The nanobody covered a helical surface of a putative oxidoreductase from Microvirga, where small and aliphatic side chains lay among arginines and aspartates. No experiment was performed, and all structures and changes in binding described here were computed.

Target sequence: MASDPVETARAARERLVVRRRGLLDDIASMEKISIDDALDLKIVQDAIDVVDRSIEEEHAQRSRLYDAVDESGSEARPL

Starting nanobody: QVQLVESGGGLVQSGDSLRLSCTASGRISGIVFVGWYRQAPGKRRELVADILLAGSTDYADSVKGRFTISRDNTKDTVYLQMNSLKPEDTAVYYCNAIDVATAEEYWGKGTQVTVSS

Predicted complex (target, then binder):
């Protein structure tokens, strides 16, 4: 349905967050942490961080576009 | 672009087994999450099972002990083995994946599973 990259990224993020919660619950309920669970927890968290970075970059790009249109000769570069 | 194609659905009788396959086309180098979801008419889509990149699995309570998810990264394929099928398992089954490199989410178009009593 929607093909907006930000909305697609948000949907993916929500699923990753839900899965991270499930992974943490599994780890908390075990007497010892499995290697697979520990690796997958890191992998899921890294994927969430990638999604957050992508959303931040899209928002920054949109902000720079609007600033360039509105300002008469000055620009701010996001940091 | 990644495309997910489900296969293996069909009409079976209660107690039968069926194996679904989800094959990815395109560049798939690090899918962090592959899930099977199902949706019966008039119901919300629900997670059935998933498998993560390192092999961690999770199952809905309603399918634990009956369904097994597995993956073959050499074929870019995830399988859902469904044993002891019940009429309640009747639904369209969808494959879902999230690419670790882009964090993009992909969905298949679904495959129908119908379990008659």
């Amino acid at each position: 349905m929607a093909s907006d990259p930000v909305e697609t990224a948000r949907a993916a993020r929500e699923r990753l967050v839900v899965r991270r919660r499930g992974l943490l619950d599994d780890i908390a309920s075990m007497e010892k942490i499995s290697i697979d669970d520990a690796l997958d927890l890191k992998i899921v968290q890294d994927a969430i961080d990638v999604v957050d970075r992508s959303i931040e970059e899209e928002h920054a790009q949109r902000s720079r576009l609007y600033d360039a249109v509105d300002e008469s000769g000055s620009e701010a570069r996001p940091l | 672009q990644v495309q997910l194609v489900e296969s293996g659905g069909g009409l079976v009788q209660s107690g039968d087994s069926l194996r679904l396959s989800c094959t990815a086309s395109g560049r798939i180098s690090g899918i962090v999450f592959v899930g099977w979801y199902r949706q019966a008419p008039g119901k919300r889509r629900e997670l059935v099972a998933d498998i993560l990149l390192a092999g961690s699995t999770d199952y809905a309570d309603s399918v634990k002990g009956r369904f097994t998810i597995s993956r073959d990264n050499t074929k870019d394929t995830v399988y859902l083995q469904m044993n002891s099928l019940k009429p309640e398992d009747t639904a369209v089954y969808y494959c879902n994946a999230i690419d670790v490199a882009t964090a993009e989410e992909y969905w298949g178009k679904g495959t129908q599973v119908t379990v008659s009593s």

Residues are numbered sequentially along each chain, without an antibody numbering scheme. At the outset, the binder's CDR2 lay against target Arg19, Leu23 and the stretch from Asp36 to Ile43, while CDR3 and nearby framework residues gathered around target Arg15. Each candidate carried substitutions in the binder and was compared with the reference, the best design up to that point.

Glu105Asp, in CDR3, was predicted to be neutral. The glutamate had packed against target Arg15 and formed a salt bridge with it. The shorter aspartate kept the bridge and leaned on target Ala12 instead, suggesting that either acid could serve. The starting design remained the reference.

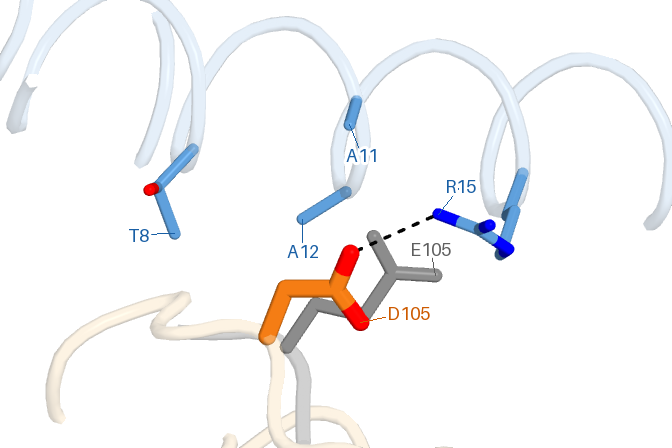
Glu105Asp near target Ala12 and Arg15, with the old side chain in gray, the new one in orange and target residues in blue. The close-ups each come from a single predicted structure, whose polar contacts are dashed; the text goes by what most predictions agree on, which may be fewer bonds.

Asp58Tyr, in CDR2, left predicted affinity essentially unchanged and was not kept. It removed a negative charge from the vicinity of target Asp26, but the ring only grazed target Arg19. That arginine gained a backbone hydrogen bond with binder Thr57 and lost its packing with binder Phe33, changes that may have offset each other.

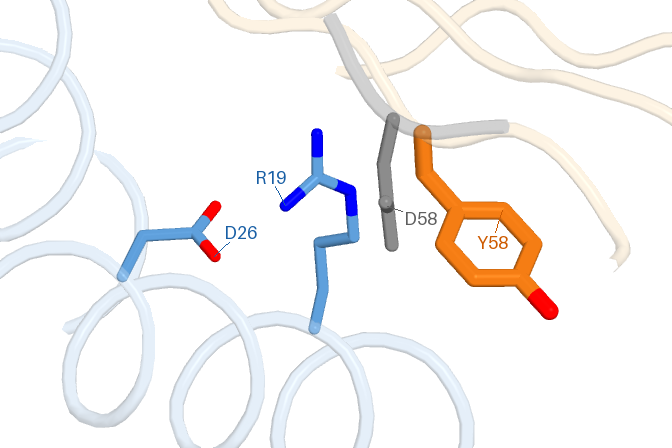
Asp58Tyr with target Arg19 and Asp26.

The CDR2 substitution Leu53Pro was predicted to be beneficial. Proline preserved the packing on target Ile43 but, having no amide hydrogen, gave up the backbone hydrogen bond to target Asp40. Binder Ala54 gained contact with target Asp36, and binder Asp58 no longer sat near the like charge of target Asp26. A small adjustment of the loop may have been responsible. This candidate became the reference.

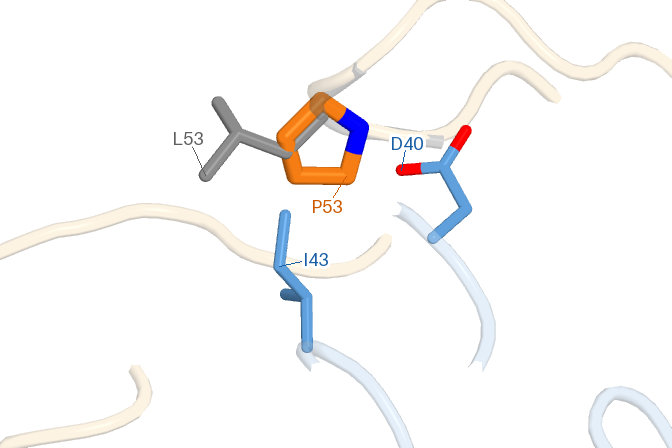
Leu53Pro beside target Asp40 and Ile43.

Gly55His + Ser56Met was strongly disfavored by the calculation. In the reference, both CDR2 residues had made backbone hydrogen bonds to target Asp40, and the serine had also bonded to target Asp37, the Asp40 side chain and the Asp36 backbone. The candidate could not be placed reliably on the target. Larger side chains and the missing hydroxyl plausibly disrupted this close-fitting turn.

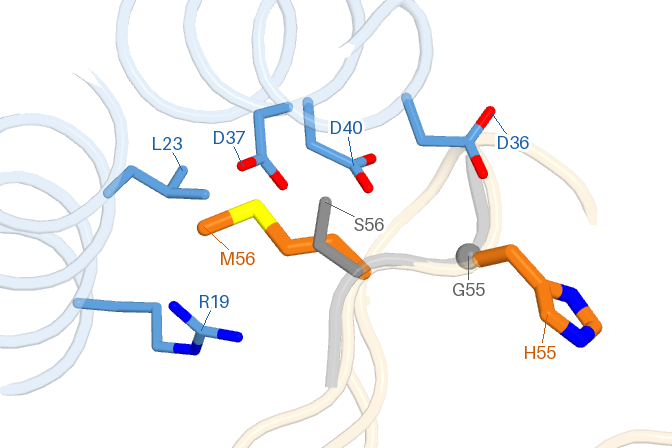
Gly55His + Ser56Met overlaid on the earlier design's pose, with target Asp36, Asp37 and Asp40.

With Phe33Met + Glu104Gln, predicted affinity increased greatly. In CDR1, phenylalanine had packed on target Arg19, whereas the flexible methionine reached Arg15 as well. In CDR3, glutamate had made no lasting contact, but glutamine packed on target Thr8 and hydrogen-bonded to the backbone of target Pro5. Its amide can donate a hydrogen to a carbonyl, which a carboxylate cannot. Binder Thr57 also gained a backbone bond to Arg19. The two substitutions could not be credited separately, and both entered the new reference.

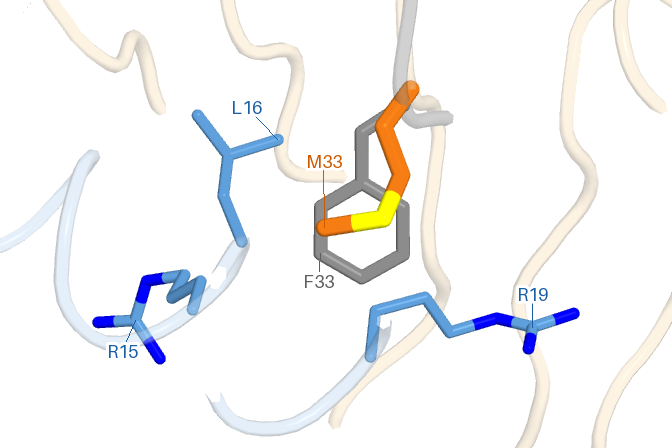
Phe33Met among target Arg15, Leu16 and Arg19.

The candidate with Thr57Gln + Ile98Asp was predicted to bind worse. Isoleucine in CDR3 had rested on target Ala12, Arg15 and Leu16. Aspartate formed a salt bridge with Arg15 but abandoned the two nonpolar residues, while the new CDR2 glutamine lost the backbone bond to target Arg19. Binder Gln104 also let go of target Pro5. The added charge pair apparently did not cover these losses.

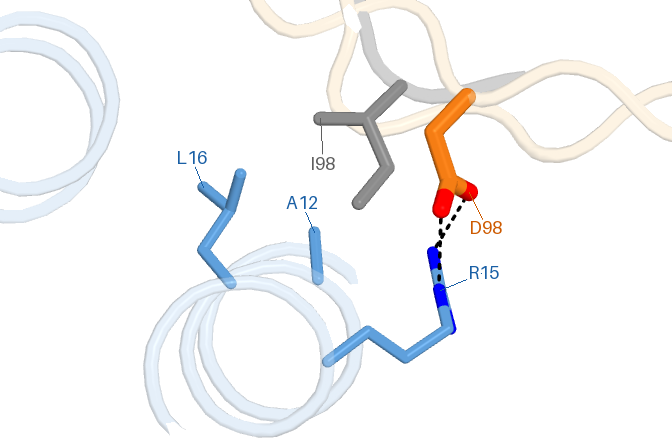
Ile98Asp facing target Ala12, Arg15 and Leu16.

Ile98Tyr + Ala103Gln, both in CDR3, was predicted to be deleterious. Of the isoleucine's partners, tyrosine retained only target Ala12. Glutamine exchanged the alanine's packing on target Val51 for a hydrogen bond to target Ser54, and binder Gln104 lost its hold on target Pro5 and Thr8. The larger, more polar pair probably fitted this aliphatic patch less well.

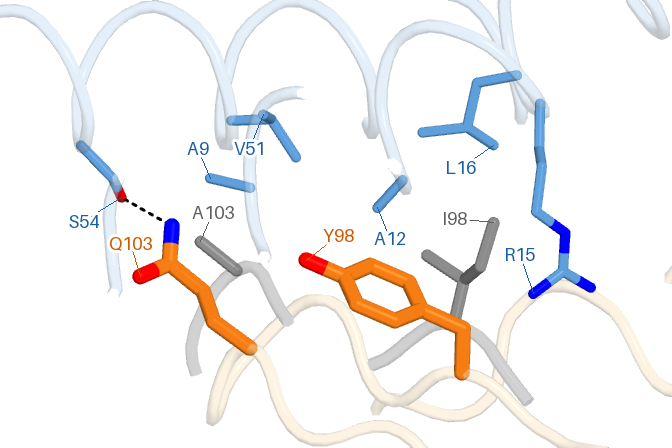
Ile98Tyr + Ala103Gln with target Ala12, Arg15, Leu16, Val51 and Ser54.

Predicted affinity decreased sharply with Ser56Gln + Ile98Trp. Glutamine still bonded to target Asp37 and reached Arg19 and Leu23, but it lacked the serine's bonds to the Asp36 backbone and the Asp40 side chain. Tryptophan covered target Ala12, Leu16 and Val51 while leaving Arg15. Binder Val32, Thr57 and Gln104 all lost interactions, so the extra bulk may have unsettled the surrounding loops.

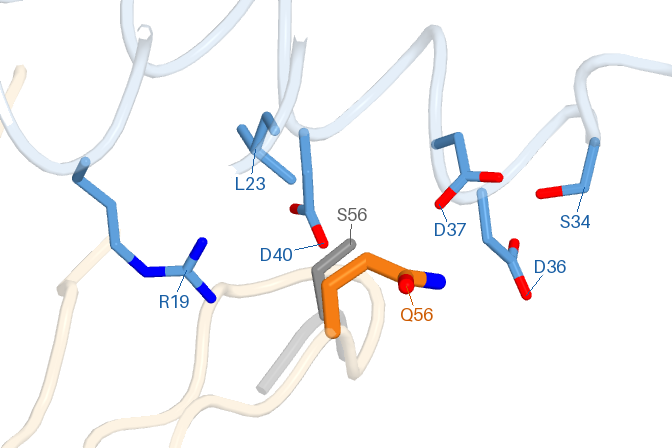
Ser56Gln with target Arg19, Leu23, Asp36, Asp37 and Asp40.

The reversion Pro53Leu was predicted to make little difference. Leucine recovered the backbone bond to target Asp40 and still packed on Ile43, while binder Leu52 lost contact with target Val44. Proline's earlier advantage was therefore not evident in this background, although it stayed in the reference.

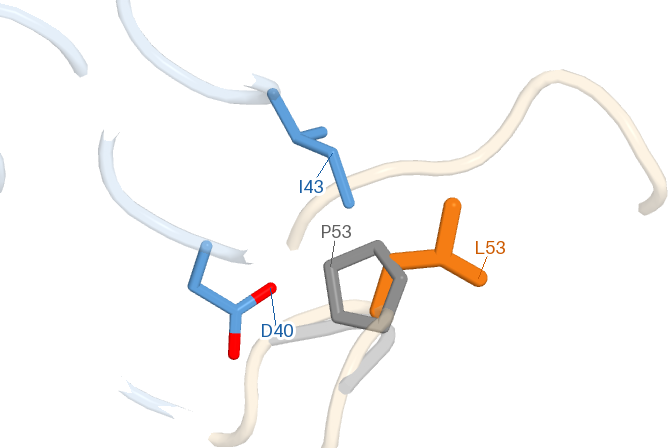
Pro53Leu next to target Asp40 and Ile43.

Ala103Glu + Glu105Tyr was predicted to bind much worse. The new glutamate bonded to target Ser54 in place of packing on Val51. Tyrosine touched target Ala12 but could not replace the salt bridge to Arg15, which also lost its packing with binder Trp107. Binder Gln104 came away from target Pro5 and Thr8. Moving the acid along CDR3 thus seemed to cost both charge pairing and fit.

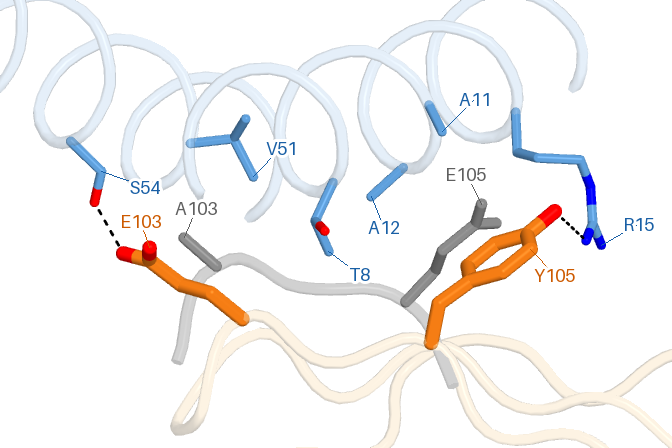
Ala103Glu + Glu105Tyr with target Ala12, Arg15, Val51 and Ser54.

The calculation neither favored nor disfavored Pro53Asn, and proline was retained. Like leucine, asparagine packed on target Ile43 and restored the backbone bond to Asp40, while some neighboring contacts came and went. Quite different side chains appeared acceptable at this position.

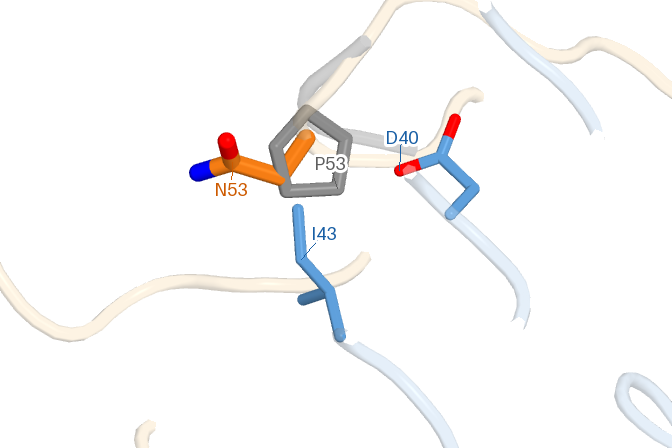
Pro53Asn alongside target Asp40 and Ile43.

Asp58Arg + Ile98Leu was also predicted to be neutral, leaving the reference in place. Arginine packed on target Arg19 as aspartate had, despite the like charge. Leucine lost target Arg15 but held both Ala12 and Leu16, and binder Asn96 gained a hydrogen bond to Arg15. An aliphatic side chain of the same size seemed an adequate replacement for isoleucine.

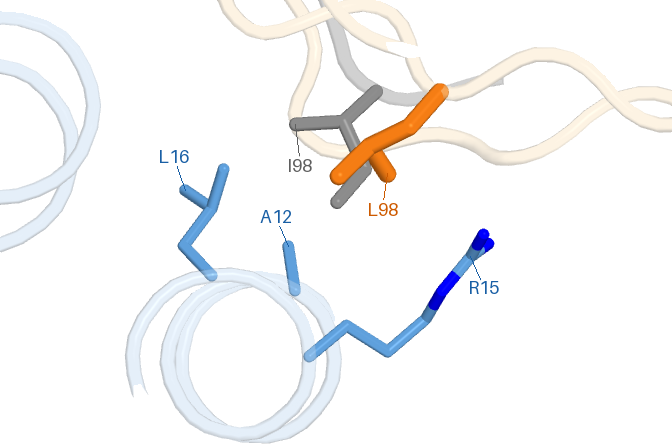
Ile98Leu against target Ala12, Arg15 and Leu16.

For Asn96Gly, at the base of CDR3, predicted affinity decreased. Both residues made only glancing contact with target Arg15, so the direct contacts did not explain the result. Farther away, binder Thr57 and Gln104 lost their hydrogen bonds to target Arg19 and Pro5. Glycine may have loosened the support for the loop.

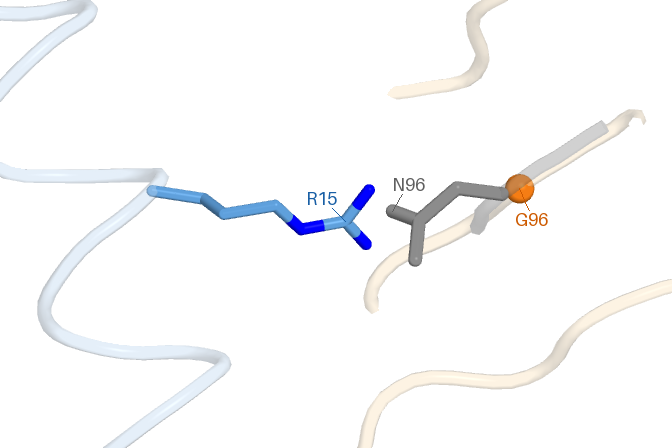
Asn96Gly near target Arg15.

Met33Glu + Gln104Arg was disfavored by the calculation. Methionine had packed on target Arg15 and Arg19, whereas glutamate scarcely reached either, despite its complementary charge. The new arginine kept contact with target Thr8 but not the bond to the Pro5 backbone. Either loss could have contributed.

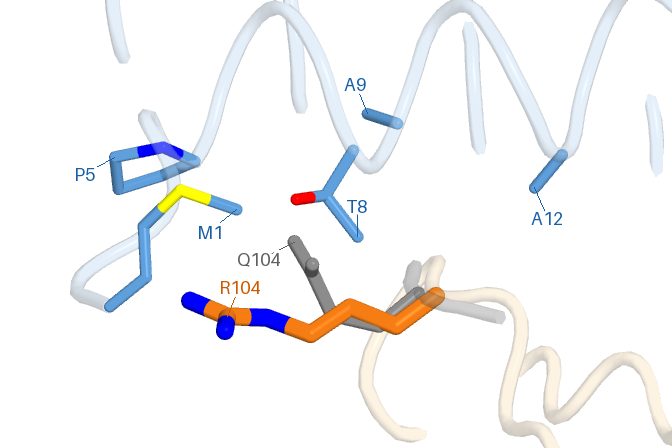
Gln104Arg with target Pro5, Thr8, Ala9 and Ala12.

Leu52Ala was predicted to be highly deleterious. This CDR2 leucine had fitted among target Arg19, Leu23, Asp40 and Val44, and alanine reached only Asp40. Binder Val32, Met33 and Thr57 lost contacts too. Because the substitution was made alone, it pointed to the leucine as an anchor between the helices.

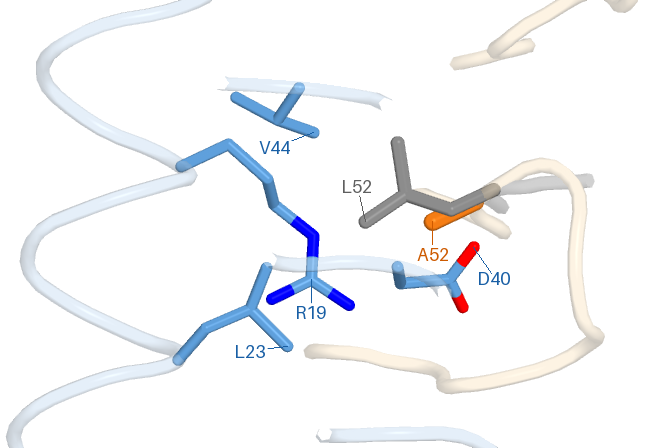
Leu52Ala amid target Arg19, Leu23, Asp40 and Val44.

A large decrease in predicted affinity followed Asp50Leu + Tyr106Leu. The CDR2 aspartate had packed on target Arg19 and formed a salt bridge with it, while the CDR3 tyrosine had no stable target contact. No dependable binding arrangement emerged. Loss of the bridge was the likelier cause, though a structural role for the tyrosine could not be excluded.

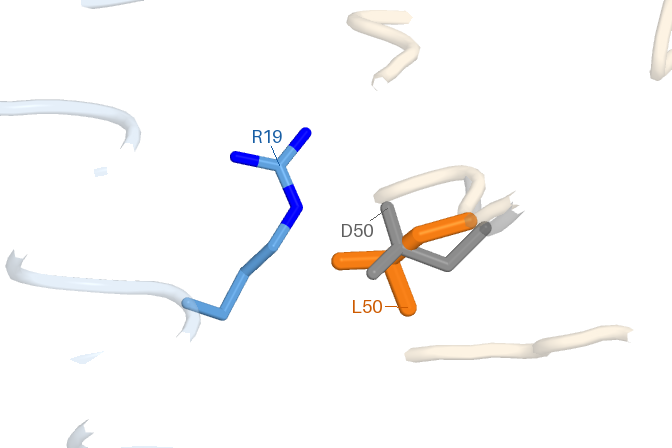
Asp50Leu superimposed on the earlier design's pose, with target Arg19.

The calculation heavily disfavored Leu52His + Ala54Tyr. The pair put a polar ring in place of the anchoring leucine and a bulky one where alanine had nestled against target Asp36 and Leu39 and bonded through its backbone to Asp40. The model could not settle on a position for this candidate, so crowding of CDR2 remained only a possible explanation.

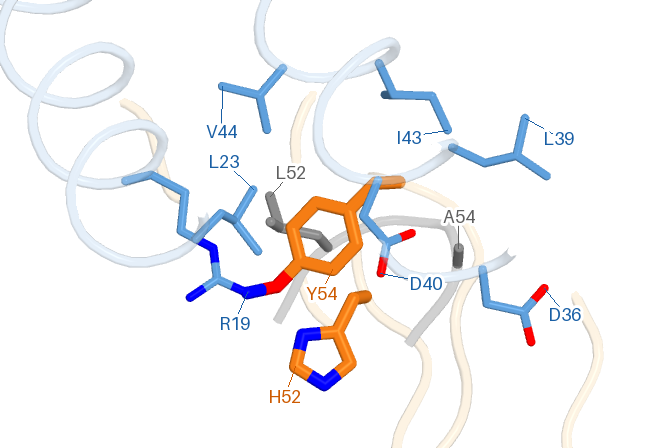
Leu52His + Ala54Tyr with target Arg19, Leu23, Asp36, Leu39, Asp40 and Val44.

Leu52Phe was predicted to bind worse. The ring touched the same target residues as leucine, but the nanobody shifted. Binder Met33 moved from target Arg15 toward Leu16 and Val44, and binder Val32 and Thr57 lost their contacts with target Ile43 and Arg19. Together with the alanine result, this suggested that the site selected for size and shape as well as hydrophobicity.

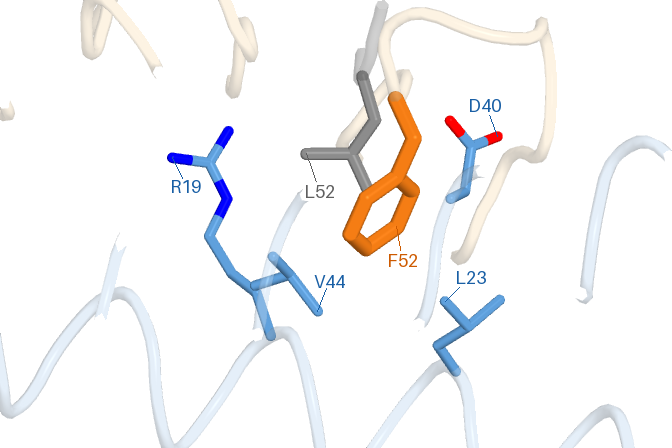
Leu52Phe among target Arg19, Leu23, Asp40 and Val44.

The best design overall carried Phe33Met + Leu53Pro + Glu104Gln. It was predicted to bind far better than the starting nanobody, and its interface was modelled with confidence.

Final nanobody: QVQLVESGGGLVQSGDSLRLSCTASGRISGIVMVGWYRQAPGKRRELVADILPAGSTDYADSVKGRFTISRDNTKDTVYLQMNSLKPEDTAVYYCNAIDVATAQEYWGKGTQVTVSS

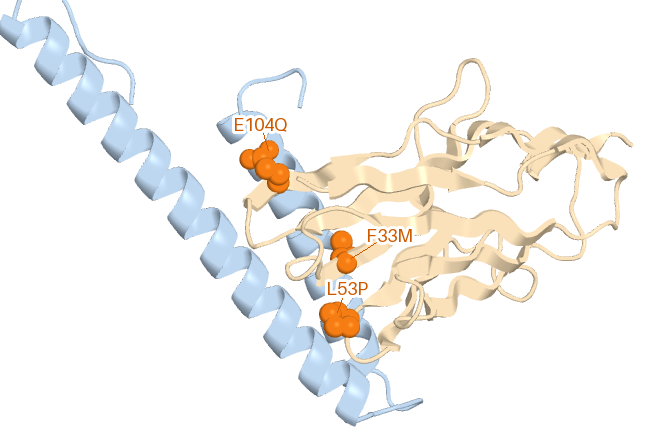
The final complex, with the target in pale blue, the binder in pale orange and side chains that differ from the start as orange spheres.

On this target, the predictions favored a binder with leucine at position 52, followed by small residues at 54 to 56 that hydrogen-bonded around target Asp40. They favored an acid at binder position 50 for target Arg19 and another at 105 for target Arg15, with isoleucine or leucine at 98 over target Ala12 and Leu16. The largest predicted gain came from methionine at 33, lying along both arginines, together with glutamine at 104, reaching the target's Pro5 backbone. Binder positions 53 and 58 were tolerant.

The calculations argued against shrinking or enlarging binder Leu52 and against glycine at 96. With less certainty, because the evidence came from paired substitutions, they also argued against bulk in the CDR2 turn, aromatic or charged residues at 98, larger polar residues in place of Ala103, and removal of either bridging acid. A new hydrogen bond or salt bridge did not bring a predicted gain when existing packing was given up to make it.